Interviewer: The target is a bacterial DUF5678 domain-containing protein: MKKRDDLKILYEKVYSEPKYKGKHIIIIGGRIFAAKTGLTASKMLEELIKKHPRSTPSLTYIPKADTLILLK

The starting design is an antibody Fv, numbered sequentially along each chain: VH: QVQLQESGGGLVNLGGSMTLSCVASGFTFSDYEMSWVRQTPEKTLELVAAINEKGRYTYYPDTLKGRVTISRDNAKKTLYLQMSSLNFEDTALYYCARQNDELFAIDYWGQGTTVTVSS VL: DIELTQSPPSLPVSLGDQVSISCRSSQSWRLLFINLHLHWYLQKPGQSPKLVIYKVSNRASGVPDRFSGSGSGTDFTLKISRVAAEDLGLYFCSQDLFGRSTFGSGTKLEIK

How does it sit?

Designer: Heavy E33, N52 and E53 gather around target T37 to T40, where a helix begins. Heavy CDR3 lies against target H24 and Y61. Light CDR1 runs beside the strand holding target L59, and light F98 fits between that strand and the helix. All structures and outcomes here are computed predictions, untested by experiment.

Interviewer: Does light R30F, in CDR1, favour binding or disfavour it?

Designer: Neither, the prediction suggests. Arginine rests on target T56, whereas phenylalanine finds no stable partner, and light L32 loses its backbone hydrogen bond to target L59. We keep arginine.

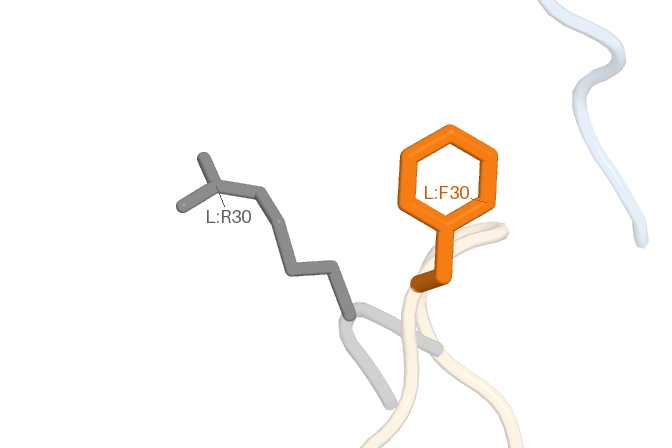
Light R30F, with the old side chain gray and the new orange; target residues, blue elsewhere, are too distant to draw. The close-ups each come from a single predicted structure, whose polar contacts are dashed; the text goes by what most predictions agree on, which may be fewer bonds.

Interviewer: Claim: heavy E33D, in CDR1, makes a better predicted binder than the starting design. Agree or disagree?

Designer: Agree, far better, and it becomes the best design so far. Glutamate hydrogen-bonds to the backbone of target L39. Aspartate keeps that bond and adds others to target T37 and the G38 backbone. A helix's first turn exposes backbone NH groups, and the shorter side chain probably positions its carboxylate better to meet them. Heavy E102 also gains a hydrogen bond to target Y61.

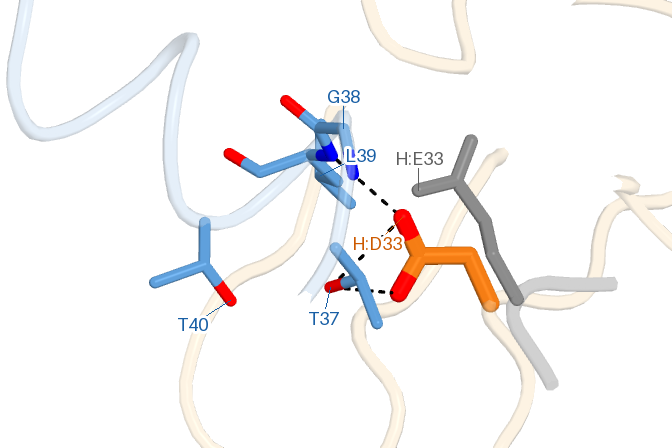
Heavy E33D with target T37, G38, L39 and T40.

Interviewer: True or false: light R30Y with light L31P binds less tightly than the best design so far.

Designer: False; predicted binding is roughly equal, so neither is kept. Position 30 makes no lasting contact before or after. Proline gives up leucine's contact with target L59 and only grazes target K3. Light L32 loses some packing, but light F33 now reaches L59, perhaps compensating.

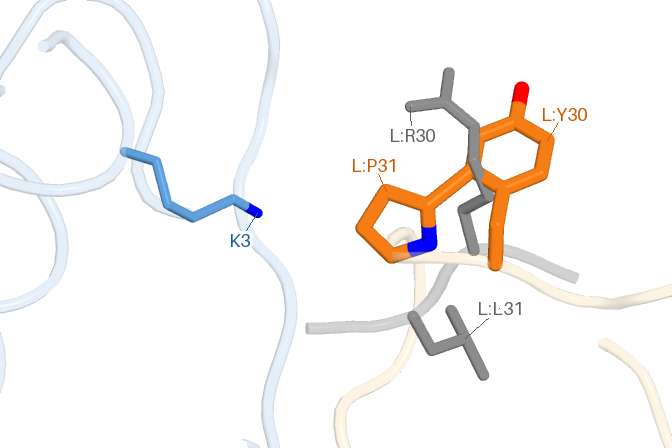
Light R30Y and L31P with target K3.

Interviewer: Does light F98L, in CDR3, help or hurt?

Designer: It is predicted to help, and we carry it forward. Leucine keeps the contacts with target G38, S42 and L59 and adds A41, while losing H24 and a backbone hydrogen bond to L39. A branched hydrophobic side chain may settle well between helix and strand, but the contacts don't clearly explain the gain.

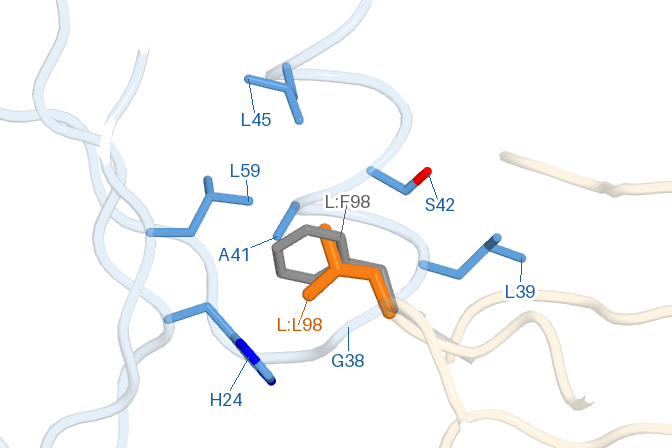
Light F98L with target H24, G38, L39, A41, S42, L45 and L59.

Interviewer: Suppose I claim that heavy D33L with heavy Y57R improves on the best design so far.

Designer: I disagree; predicted binding is far worse. The mutant has no reliable placement, so its contacts can't be read. It removes aspartate's hydrogen bonding at the helix start and swaps a CDR2 tyrosine lying on target T40 and K43 for a positive charge. Either could hurt.

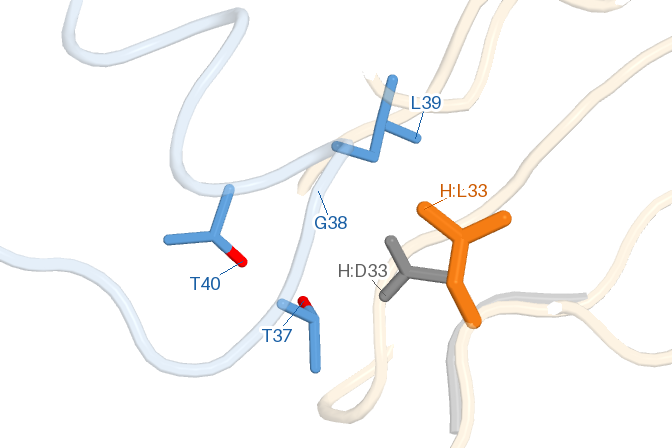
Heavy D33L laid onto the earlier pose, with target T37, G38, L39 and T40.

Interviewer: True or false: light L98W weakens binding.

Designer: False; the prediction is about level, and leucine stays. Tryptophan keeps leucine's packing partners, adds target H24, I26 and L45, and hydrogen-bonds to H24. So there is room for a large ring, but touching more of the target brings no clear benefit.

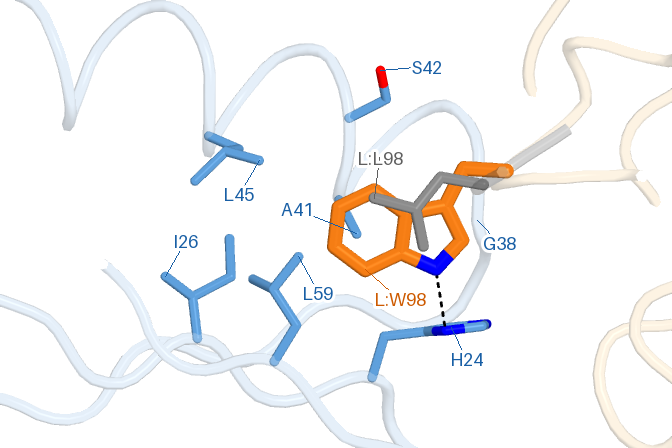
Light L98W with target H24, I26, G38, A41, S42, L45 and L59.

Interviewer: Is light R30L favourable or unfavourable?

Designer: Neither, as modelled, so arginine remains. Neither side chain holds on to the target, which probably explains why this position tolerates such different chemistry.

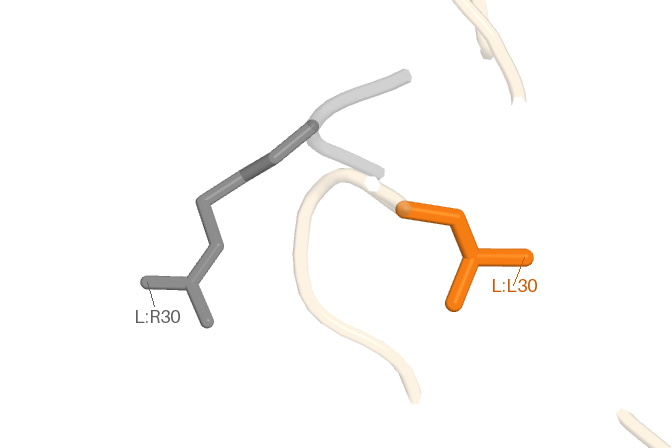
Light R30L, with no target residue near enough to draw.

Interviewer: Claim: heavy N52R with heavy F104L makes a better binder. Agree?

Designer: No, it is predicted to bind far worse. Arginine, in CDR2, keeps asparagine's hydrogen bond to target T40 but brings positive charge close to target K43. Leucine, in CDR3, retains phenylalanine's contact with target Y61 but loses H24. The salt bridge from heavy D31 to target K36 also disappears. Repulsion is a plausible cause, though the pair doesn't isolate it.

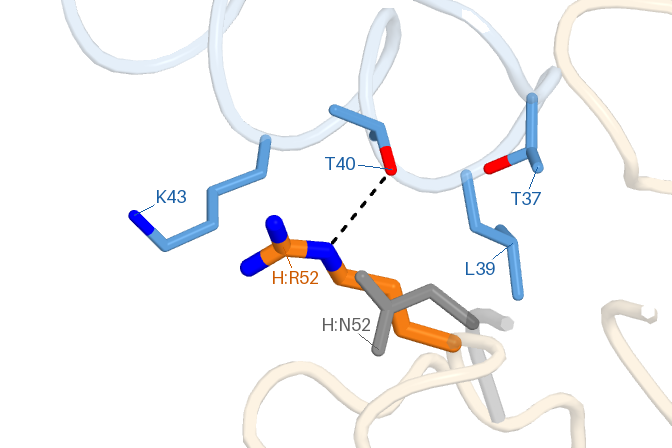
Heavy N52R with target T37, L39, T40 and K43.

Interviewer: True or false: heavy F104L with light G99N binds less tightly than the best design so far.

Designer: False; it is predicted to bind far more tightly, and both substitutions stay. Leucine again touches only target Y61. Asparagine, in light CDR3, rests on target G38, where the binder's glycine made no consistent contact. Heavy A50 now meets target L39, and light R100 hydrogen-bonds to target S42. The pair may seat the loops more snugly around the helix, but neither can be credited alone.

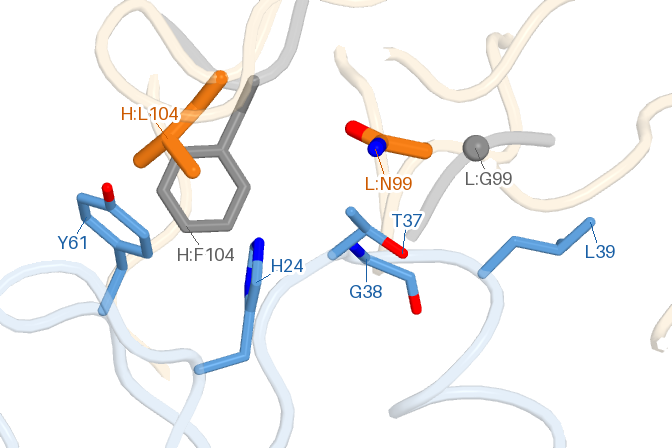
Heavy F104L and light G99N with target H24, T37, G38, L39 and Y61.

Interviewer: Does light L98P favour binding or disfavour it?

Designer: It disfavours it, in the prediction. In the best design so far, leucine has a backbone hydrogen bond to target L39. Proline loses that and the packing on target A41 and S42. Its backbone bonds to S42, but light R100 no longer does. Proline has no backbone NH and constrains the loop, which may spoil the fit.

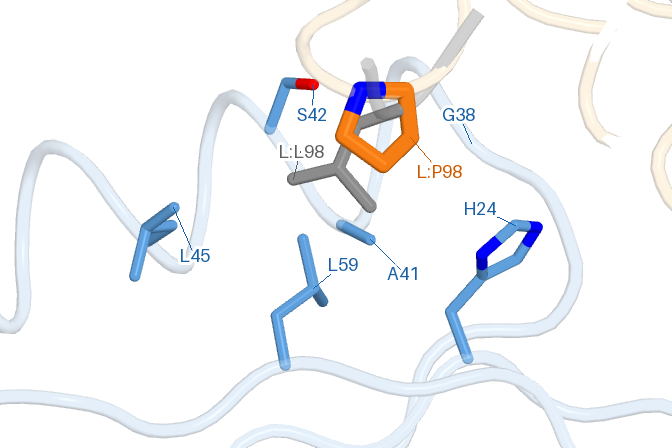
Light L98P with target H24, G38, A41, S42, L45 and L59.

Interviewer: Would you agree that heavy E102D with light L98F makes a better binder?

Designer: No, predicted binding is worse. Aspartate, in heavy CDR3, keeps glutamate's contacts with target Y61 and K64 and adds a hydrogen bond to the K64 backbone. Phenylalanine adds target H24 and L45 to leucine's contacts. Heavy D33 loses its packing on target L39, but the contacts offer little other explanation.

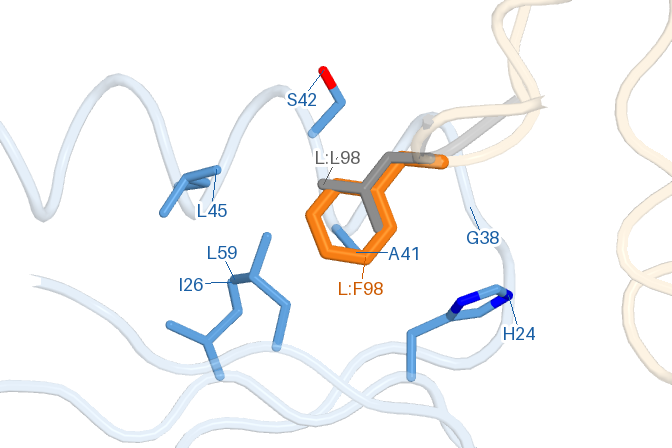
Light L98F with target H24, I26, G38, A41, S42, L45 and L59.

Interviewer: True or false: light R100F, in CDR3, loosens binding.

Designer: True, it is expected to bind less tightly. Arginine hydrogen-bonds to target S42 and forms a salt bridge with E46. Phenylalanine can do neither and just brushes target L39. This polar side of the helix seems to want a charged partner.

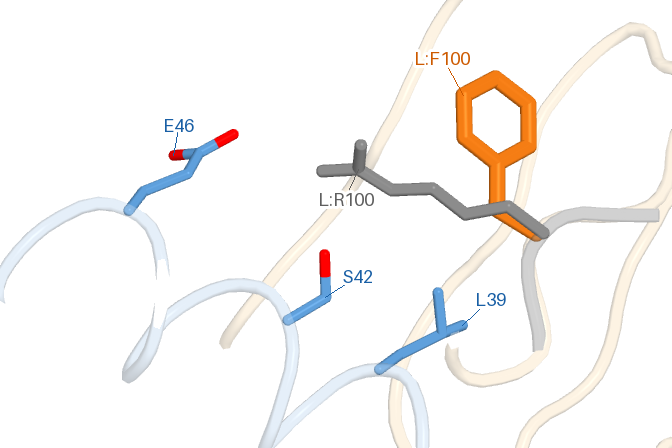
Light R100F with target L39, S42 and E46.

Interviewer: Do heavy D33W and heavy D101I together help or hurt?

Designer: They hurt predicted binding badly, and the antibody sits differently. Tryptophan leaves the helix start for target S42, L45 and L59. Isoleucine, in CDR3, merely touches target G38, whereas aspartate hydrogen-bonded to its backbone and to target H24. Losing both carboxylates probably removes what fixes the orientation.

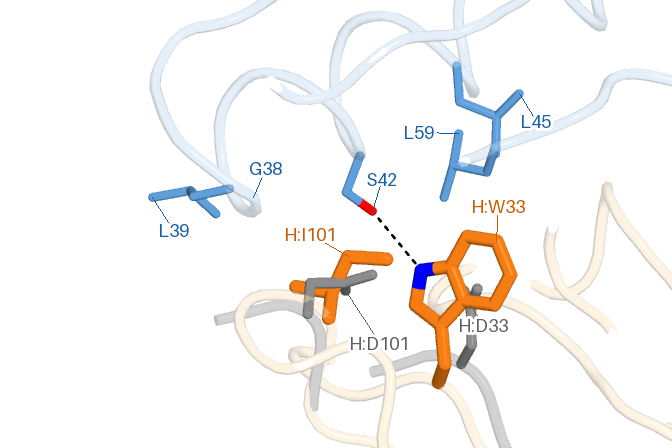
Heavy D33W and D101I with target G38, L39, S42, L45 and L59.

Interviewer: Claim: heavy D33L alone beats the best design so far.

Designer: Disagree; its predicted binding is far worse. Leucine still lies against target T37 and L39, but its side chain cannot hydrogen-bond. Heavy D31, N52 and E53 also lose polar links to target K36, T40 and T37, respectively. Leucine is close to aspartate in shape, so the carboxylate is probably what matters.

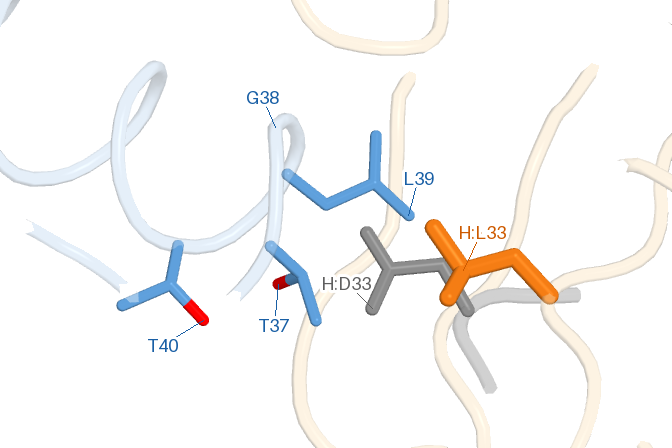
Heavy D33L with target T37, G38, L39 and T40.

Interviewer: True or false: heavy D33W alone weakens binding.

Designer: True, and by a lot in the prediction, with no dependable pose to inspect. Tryptophan cannot reproduce aspartate's hydrogen bonds and probably crowds the helix start too.

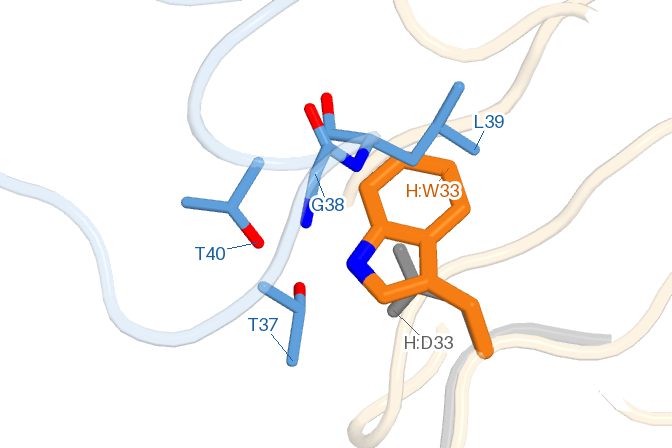
Heavy D33W laid onto the earlier pose, with target T37, G38, L39 and T40.

Interviewer: Does heavy E102D alone favour binding or disfavour it?

Designer: It is predicted to disfavour it, so the earlier pairing's decline need not come from light L98F. Both acids hydrogen-bond to target Y61 and lie against Y61 and K64. Elsewhere, light I34 loses target L59 while light L98 gains target L45. Glutamate's reach may suit this spot, but the contacts don't settle why.

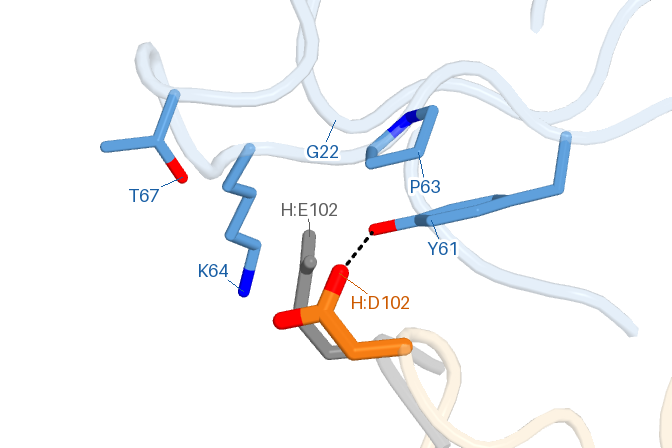
Heavy E102D with target G22, Y61, P63, K64 and T67.

Interviewer: Which design is best overall?

Designer: The one with heavy E33D and F104L and light F98L and G99N. It is predicted to bind far better than the start, with a confidently modelled interface. Its sequence is: VH: QVQLQESGGGLVNLGGSMTLSCVASGFTFSDYDMSWVRQTPEKTLELVAAINEKGRYTYYPDTLKGRVTISRDNAKKTLYLQMSSLNFEDTALYYCARQNDELLAIDYWGQGTTVTVSS VL: DIELTQSPPSLPVSLGDQVSISCRSSQSWRLLFINLHLHWYLQKPGQSPKLVIYKVSNRASGVPDRFSGSGSGTDFTLKISRVAAEDLGLYFCSQDLLNRSTFGSGTKLEIK

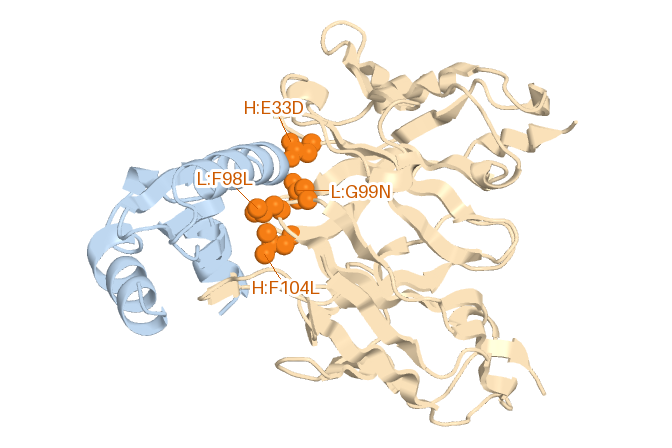
The final complex, with the target pale blue, the binder pale orange and the changed side chains as orange spheres.

Interviewer: What does this target want from a binder?

Designer: Above all, the predictions favour a short acid at heavy 33, hydrogen-bonding to target T37, G38 and L39. Heavy D31, N52, E53 and D101 surround it with polar contacts, though none is varied alone. The predictions also favour glutamate at heavy 102 beside target Y61, arginine at light 100 facing target E46, and heavy L104 paired with light N99. Between helix and strand, light 98 does well with leucine, and tryptophan about matches it. Light CDR1 covers the strand around target L59, but changing light 30 gains nothing.

They argue against hydrophobic residues at heavy 33, phenylalanine at light 100, proline at light 98, a shorter acid at heavy 102 and, more tentatively, positive charge near target K43.